# Designing a minibinder for a Streptacidiphilus STAS domain

The target is a STAS domain-containing protein from Streptacidiphilus.

Target sequence: MNHDQDRDRLSAPHSPGAGQPGTCTCETPPGGVLLYRLRGDHLGSIDFDKPLDGFRAVLVDFTDAGFFGSTALDALLGLRLDAQENGLPVHISAPPPLAARVLQLTGADTLFPRHASLDEALSALT

Starting binder sequence: NKEELEEFIKNAEKIVKEIAKFLKKEYKKYKKKGKGEEIIELMKIFIKLAFEIMEYIDELEKELKN

Predicted starting complex, target first:
């Protein structure tokens, strides 16, 4: 009477947001930070369309993100270029290991100050 | 087969680093000529391709672990 023996197949989801549709929400915590929260699988582009006026920094948080594909990466690089034209740094928090590895290998990790968690990133930006 | 995959990954990462060094040098050269934007677009394409290659490798590693 044992019907839960495929626990090994369910024991390790690939990432926290895996299998959910990708979403990007925008928040404005105190201190002039424009915060984008990514959730789920981002196989397509991400719409970073909030005007940058009046902010000191942009933060993109990956805590609940699943897949982060190459088209989504292109959107992140576009956000970086827009922020640079406005004199704003772009920070990231909790990047997926694959994204962090590619950024490191290509030398692009110097474009995005990285933080291990959202709380650490917000603390650093105060 | 496992050993062959590990060598392939090592070589792929080495190639990505070498292309990154090359593009950085070309950017500096073309920036002096006022054409840095074209090299920036090529760098974005390269980073996107590197990401796709590393995603594919990651999937192969997971499939071989079974």

All structures and binding outcomes here are computer predictions, not measurements.

## The faces of the two binder helices

The first variant changes binder Glu13 to Pro in helix 1 and Ile47 to Pro in helix 2. Neither original residue has a known partner, because the starting design, our first baseline, cannot be placed reliably on the target. Predicted affinity is lower. The placement stays uncertain, and since proline lacks a backbone NH, it may disrupt both helices.

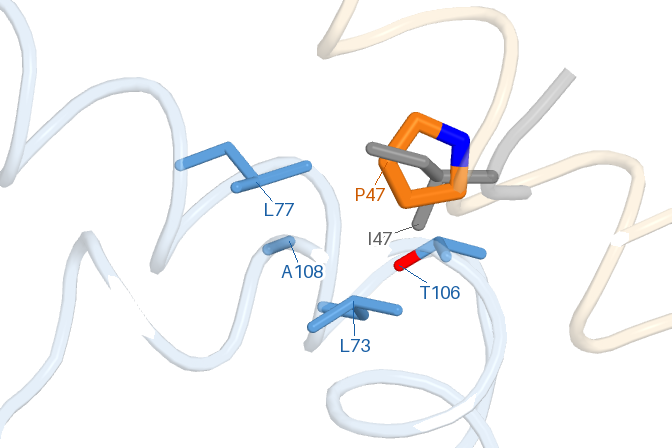
Ile47 to Pro near target Leu73, Leu77, Thr106 and Ala108, with the old side chain in gray, the new one in orange and target residues in blue. These views use one predicted model apiece and draw its polar contacts as dashes; the text goes by what most predictions agree on, which may be fewer bonds.

Another variant combines Ile47 to Val with Glu55 to Met, both in helix 2 and without established contacts. Predicted affinity is about the same. Trimming one side chain and removing another's charge still yields no dependable binding mode.

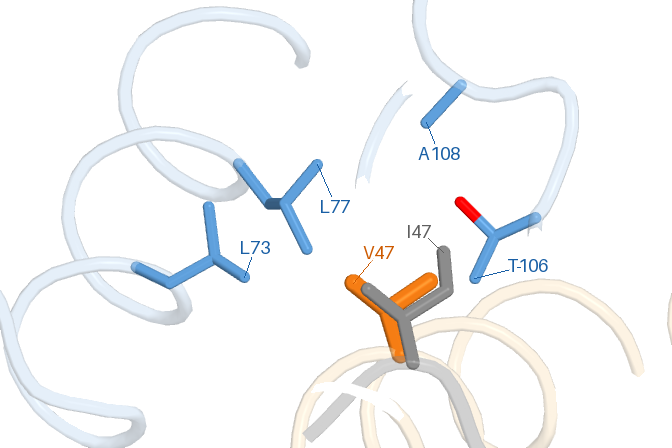
Ile47 to Val, with target Leu73, Leu77, Thr106 and Ala108.

Lys48 to Ala and Phe51 to Val shrink two residues a turn apart in helix 2, neither with a defined partner. This variant is predicted to bind more weakly. Its position on the target is unresolved, so contacts cannot explain the drop.

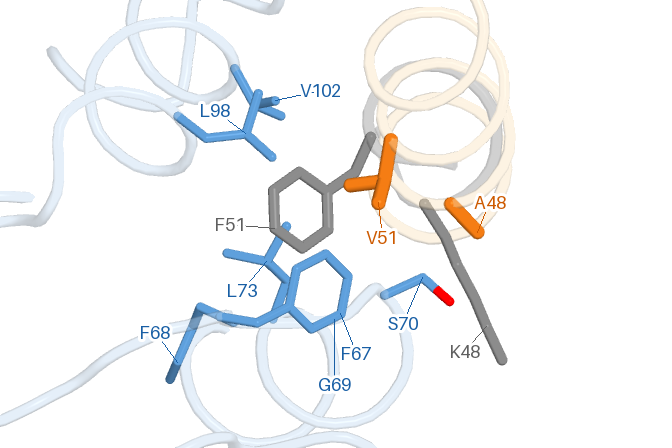
Phe51 to Val and Lys48 to Ala, with target Phe67 to Ser70, Leu73, Leu98 and Val102.

Phe51 to Gln and Glu55 to Arg replace an aromatic ring with an amide and reverse a charge, again at sites with no assigned contacts. Predicted affinity falls. No trustworthy interface emerges to show which substitution matters.

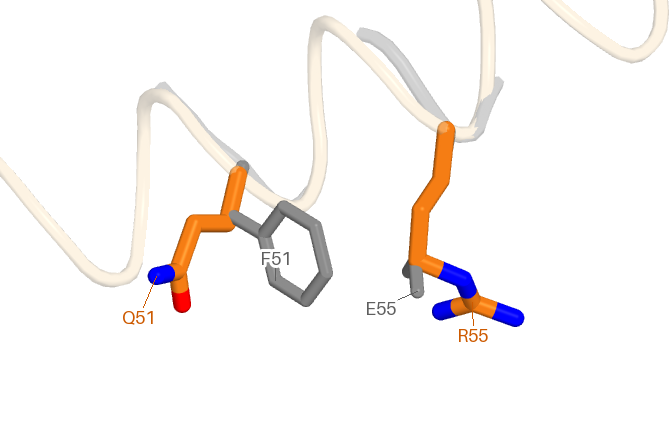
Phe51 to Gln and Glu55 to Arg, with the old binder overlaid on the new pose and no target residue near enough to draw.

Phe51 to Leu and Met54 to Val keep this stretch of helix 2, still without known partners, hydrophobic. The variant is predicted to bind about as tightly as the baseline. Its orientation remains just as uncertain.

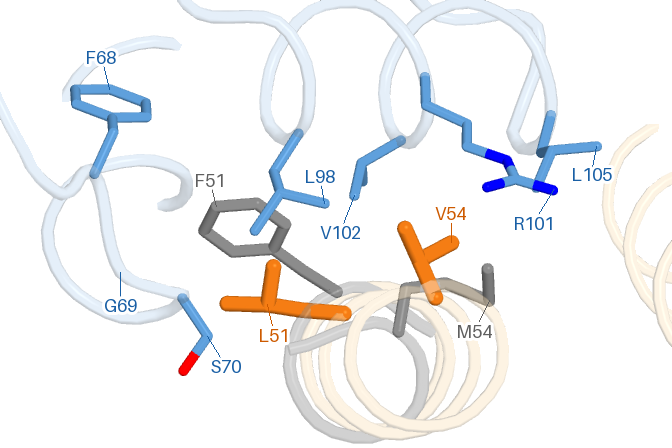
Phe51 to Leu and Met54 to Val, with target Phe68 to Ser70, Leu98, Arg101, Val102 and Leu105.

Ala20 to Leu adds bulk to helix 1, while Lys48 to Ser removes a long, charged side chain from helix 2. Neither site has a reliable contact beforehand. Weaker binding is predicted, with no settled geometry to suggest why, and the starting design remains the baseline.

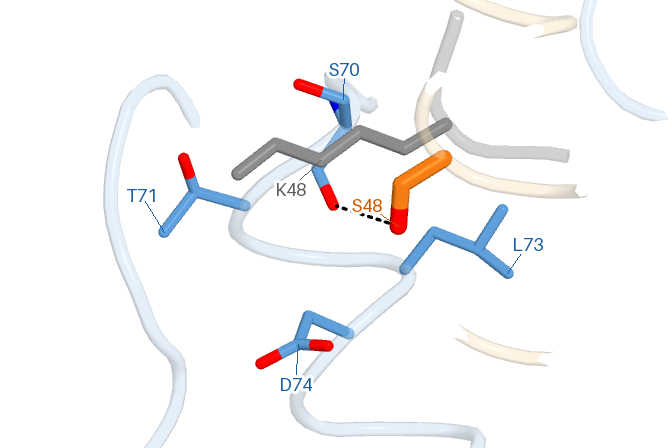
Lys48 to Ser, with target Ser70, Thr71, Leu73 and Asp74.

The next variant makes Lys10 to Glu in helix 1 and Phe51 to His in helix 2, also without known contacts. Predicted affinity is far higher, and this becomes the baseline. The binder now adopts a well-defined position. His51 hydrogen bonds to the backbone of target Phe68 and nestles against Gly69, Ser70, Leu73, Leu98 and Val102.

Histidine plausibly suits this junction of loop and helices because it offers both a flat ring for packing and nitrogens for hydrogen bonding. Phe, Val, Leu and Gln each lack at least one of those features. Glu10 makes no lasting target contact, but its change of charge could also contribute.

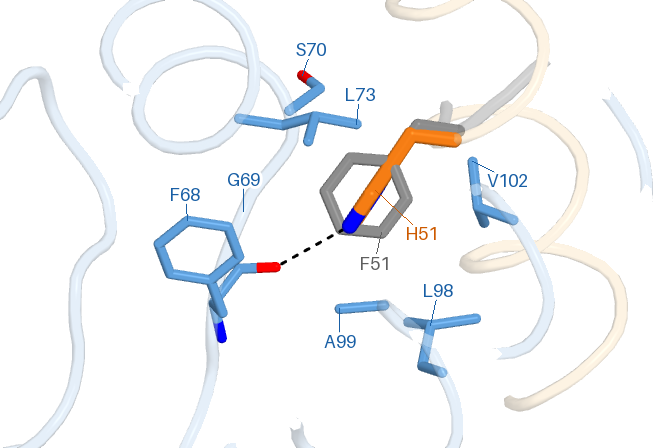
Phe51 to His, with target Phe68 to Ser70, Leu73, Leu98, Ala99 and Val102.

## Around target Ser70 and the Arg101 to Thr106 helix

Glu52 to Leu and Met54 to Trp alter two neighbors of the binder's His51. In the baseline, Glu52 hydrogen bonds to target Ser70, and Met54 rests against target Val102 and Leu105. The variant is predicted to bind much more weakly. It no longer has a reliable placement. Leucine's side chain cannot make the hydrogen bond, and tryptophan may be too bulky, so either could be responsible.

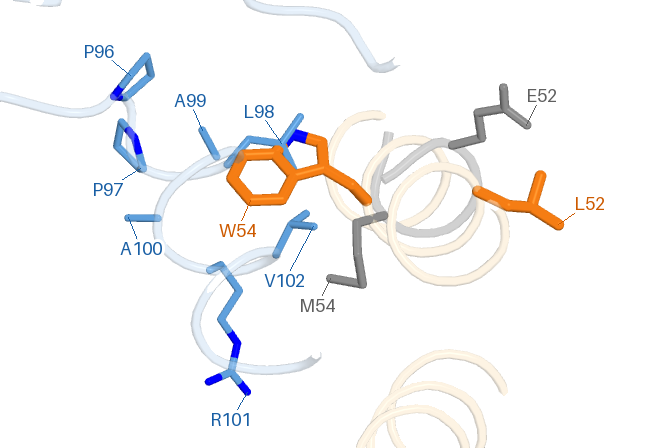
Glu52 to Leu and Met54 to Trp, overlaid on the earlier pose beside target Pro96 to Val102.

Ala20 to Pro is paired with Ile47 to Leu. Both original residues touch target Thr106, and Ile47 also meets target Leu73 and Leu77. Predicted affinity drops sharply, and the defined binding mode disappears. Proline probably distorts helix 1 where it approaches the target, although leucine's different branching may also fit poorly.

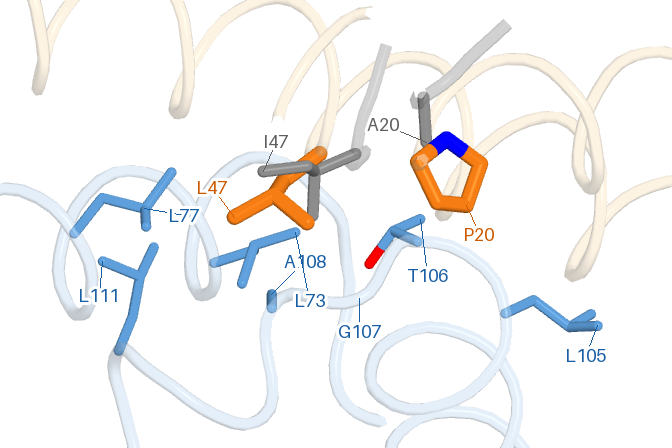
Ile47 to Leu and Ala20 to Pro, with target Leu73, Leu77, Leu105 to Ala108 and Leu111.

In helix 1, Val16 to Ala shortens a residue that leans on target Leu105, and Lys24 to Arg alters one that only grazes target Gly107. Much weaker binding is predicted. The model cannot place this variant with confidence. Lost hydrophobic packing at position 16 is a reasonable explanation, but the arginine's effect is not tested separately.

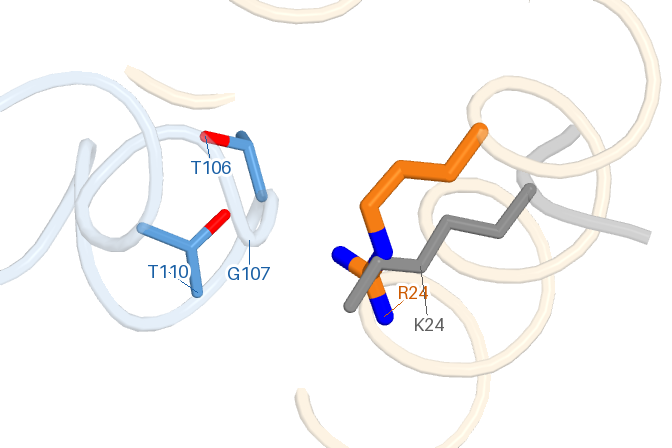
Lys24 to Arg, with target Thr106, Gly107 and Thr110.

Glu13 to Pro now comes with Lys24 to Ala. Glu13 forms a salt bridge with target Arg101 and lies against Leu105, while Lys24 has just its glancing contact with Gly107. Predicted affinity is far lower. The interface again becomes uncertain, likely because proline both removes the acidic partner of Arg101 and strains the helix. A contribution from position 24 cannot be excluded.

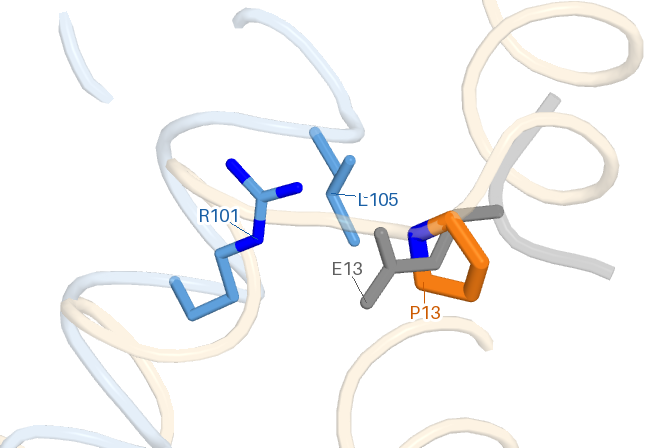
Glu13 to Pro, overlaid on the earlier pose beside target Arg101 and Leu105.

Lys17 to Ile is combined with Ile47 to Val. Lys17 touches target Leu105 and sits close to the like charge of Arg101, and Ile47 contacts target Leu73, Leu77 and Thr106. This variant is predicted to bind far more weakly, so the Glu10 and His51 design stays the baseline. No dependable contacts remain to explain the loss. Removing an apparent charge repulsion is evidently no guarantee of tighter predicted binding.

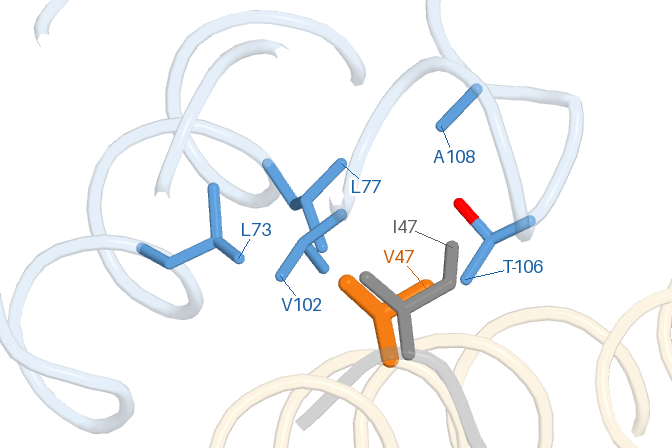
Ile47 to Val, with target Leu73, Leu77, Val102, Thr106 and Ala108.

## The patch at target Phe67 and Leu98

Farther along helix 2, Glu55 to Gln and Asp58 to Tyr replace two acidic residues. Glu55 lies against target Phe67, and Asp58 has no consistent partner. Predicted affinity rises greatly, and both substitutions join the baseline.

Gln55 keeps the Phe67 contact and adds target Leu98, while Tyr58 settles against Leu98 and Arg101. Binder Met54 loses its contact with Val102. A neutral amide is probably easier to bury beside hydrophobic residues than a carboxylate, and a tyrosine ring can cover both leucine and the long arginine side chain. The gain belongs to the pair, as neither is tested alone.

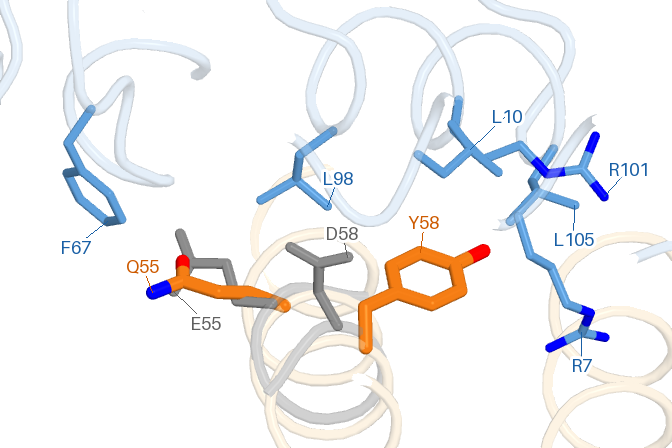
Glu55 to Gln and Asp58 to Tyr, with the old binder overlaid on the new pose and target Arg7, Leu10, Phe67, Leu98, Arg101 and Leu105.

## Target Asp74, Arg101 and their hydrophobic neighbors

Val16 to Ile enlarges the binder residue beside target Leu105. It comes with Lys44 to Arg, where the lysine forms a salt bridge with target Asp74 and touches Leu77. The variant is predicted to bind more tightly and becomes the baseline.

Ile16 still meets Leu105. Arg44 preserves both of lysine's interactions, adds a hydrogen bond to the Asp74 backbone and reaches target Leu81. Its longer side chain and broad guanidinium group seem well matched to an acid bordered by leucines, though the extra carbon at position 16 may help too.

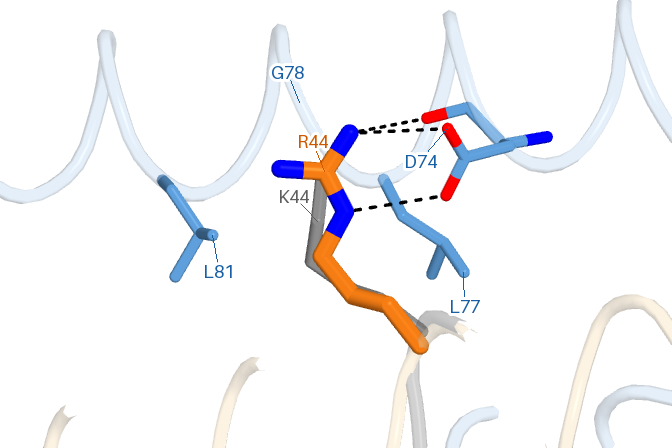
Lys44 to Arg, with target Asp74, Leu77, Gly78 and Leu81.

Arg44 to Glu reverses the charge of the residue bonded to target Asp74 and lying against Leu77 and Leu81. Alongside it, Gln55 to Ala shortens the residue covering target Phe67 and Leu98. Predicted affinity is much lower.

Glu44 retains only Leu77, and Ala55 just brushes Leu98. Binder Ile40 and Tyr58 also lose target Leu81 and Arg101, respectively, and Lys48 shifts from Thr71 toward Asp74. Ile47 gains Ala108 and Met54 regains Val102, but these apparently cannot make up for the lost salt bridge and packing.

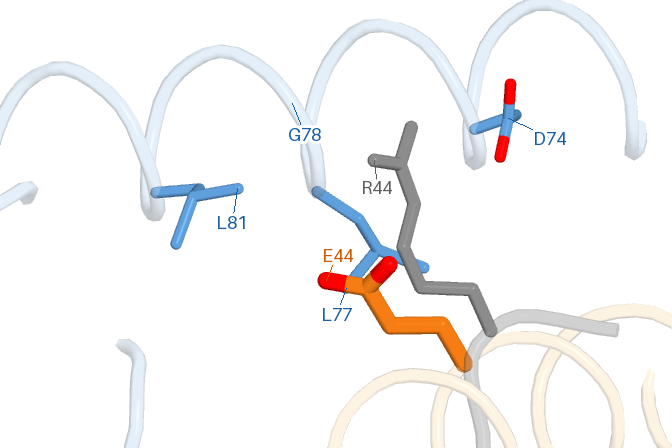
Arg44 to Glu, with target Asp74, Leu77, Gly78 and Leu81.

The following variant carries Glu13 to Asp and Phe46 to Asn. Glu13 pairs with target Arg101 and touches Leu105, while Phe46 sits against target Thr106. A large loss of affinity is predicted.

Asp13 keeps both interactions, but Asn46 hardly reaches Thr106. Binder Tyr58 loses Leu98 and Arg101, and Lys48 loses Thr71, although Met54 picks up Val102 and Leu105. The phenylalanine may support the binder's own fold as well as the interface, which would explain such distant changes. The shorter acid could also pull the binder out of position.

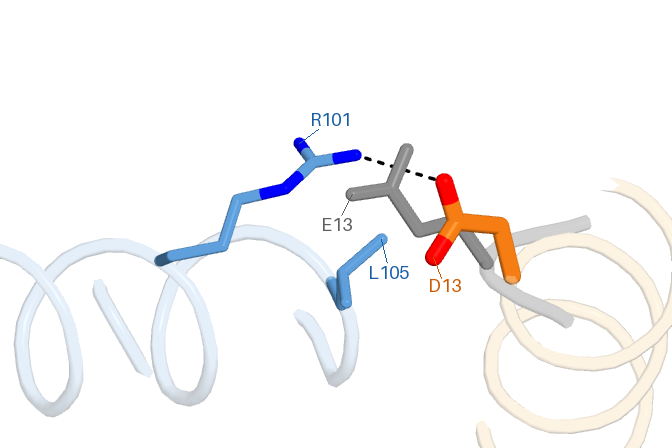
Glu13 to Asp, with target Arg101 and Leu105.

## The end of binder helix 2

Glu61 to Lys and Lys62 to Arg change two residues with no persistent target contacts. Predicted affinity is essentially unchanged, and the baseline stands. Lys61 forms a salt bridge with target Asp8, and Arg62 hydrogen bonds to the backbone of target Ser11. Meanwhile, binder Met54 gains Val102 and Tyr58 loses Arg101. The target's N-terminal segment may be flexible and exposed to water, so bonds to it could be worth little.

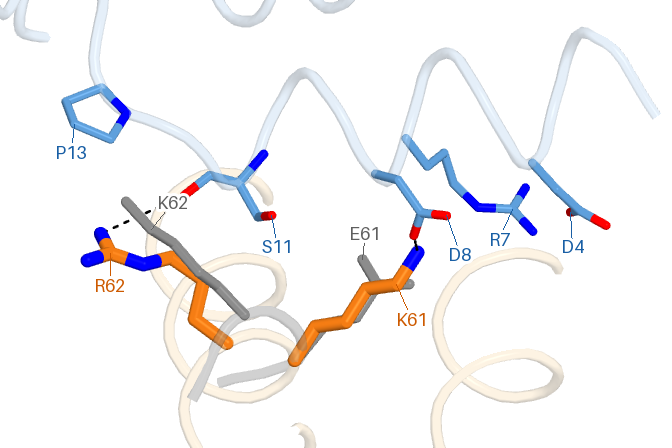
Glu61 to Lys and Lys62 to Arg, with the old binder overlaid on the new pose and target Asp4, Arg7, Asp8, Ser11 and Pro13.

## Along the target helix from Ser70 to Leu81

Ile40 to Leu reshapes the binder residue touching target Leu81, and Lys48 to Glu reverses the charge of the one lying across target Ser70 and Thr71. This variant is predicted to bind more weakly. Leu40 still meets Leu81, and Met54 gains Val102. Glu48 keeps Ser70, but loses Thr71 and brings its negative charge near target Asp74. That repulsion is the likelier cause, although the substitutions are not separated.

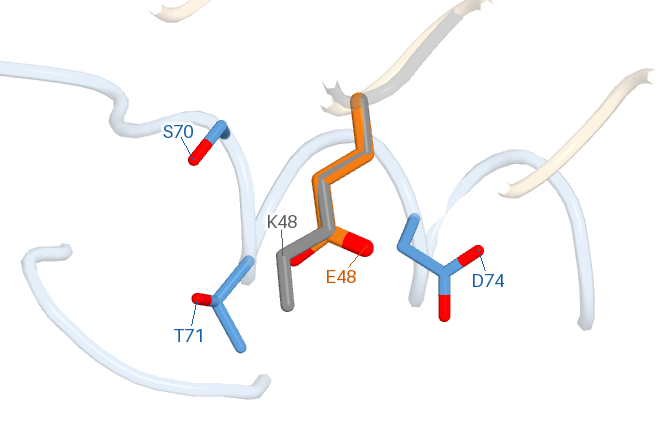
Lys48 to Glu, with target Ser70, Thr71 and Asp74.

Ile47 to Val returns, this time with Lys48 to Tyr. Ile47 contacts target Leu73, Leu77 and Thr106, and Lys48 contacts target Ser70 and Thr71. Predicted affinity holds about level, so neither is carried forward.

Both new residues keep the same partners, and binder His51 adds a hydrogen bond to Ser70. Position 48 thus seems to manage without a positive charge when a large side chain covers the site. Valine's acceptance here casts suspicion on Lys17 to Ile in the earlier pairing, though the baseline has changed since then.

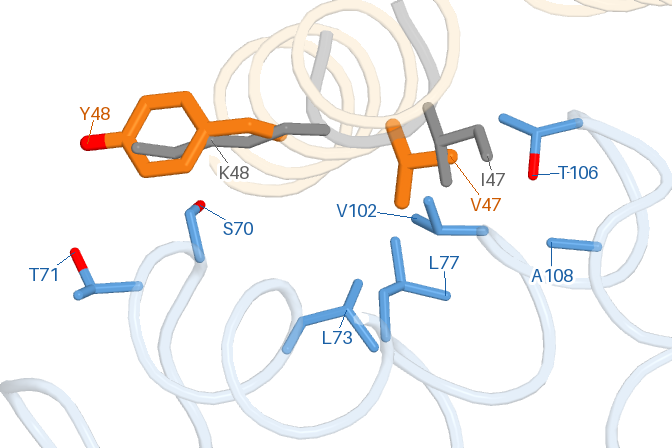
Ile47 to Val and Lys48 to Tyr, with target Ser70, Thr71, Leu73, Leu77, Val102, Thr106 and Ala108.

## The complete interface

The best design overall carries Lys10 to Glu, Val16 to Ile, Lys44 to Arg, Phe51 to His, Glu55 to Gln and Asp58 to Tyr. It has a confidently modelled interface and is predicted to bind far more tightly than the start.

Final binder sequence: NKEELEEFIENAEKIIKEIAKFLKKEYKKYKKKGKGEEIIELMRIFIKLAHEIMQYIYELEKELKN

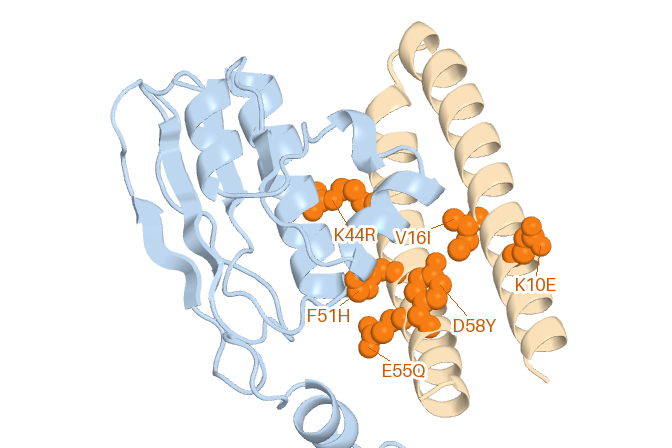
The final complex, with the target in pale blue, the binder in pale orange and side chains that differ from the start as orange spheres.

## What the target wants from a binder

The predictions favor a binder whose second helix carries most of the interface. At its center is His51, a polar ring that bonds to the target's Phe68 backbone while packing among Leu73, Leu98 and Val102. On one side, Arg44 supplies a long, positive partner for target Asp74, with Ile or Val at 47 against Leu73 and Leu77. On the other, neutral Gln55 and aromatic Tyr58 cover the patch formed by target Phe67, Leu98 and Arg101.

Around these, the predictions support hydrophobic residues at 40 and 46, Lys or Tyr at 48, and Glu52 to hydrogen bond with target Ser70. Helix 1 contributes Glu13 opposite target Arg101, Ile16 and Lys17 against Leu105, and a small Ala20 beside Thr106.

The predictions disfavor prolines within the helices, acidic residues near target Asp74, and cutting back the side chains at 16, 46 or 55. Extra polar bonds to the target's N-terminal segment bring no predicted benefit. Because every variant changes two residues, these preferences for individual positions remain inferences.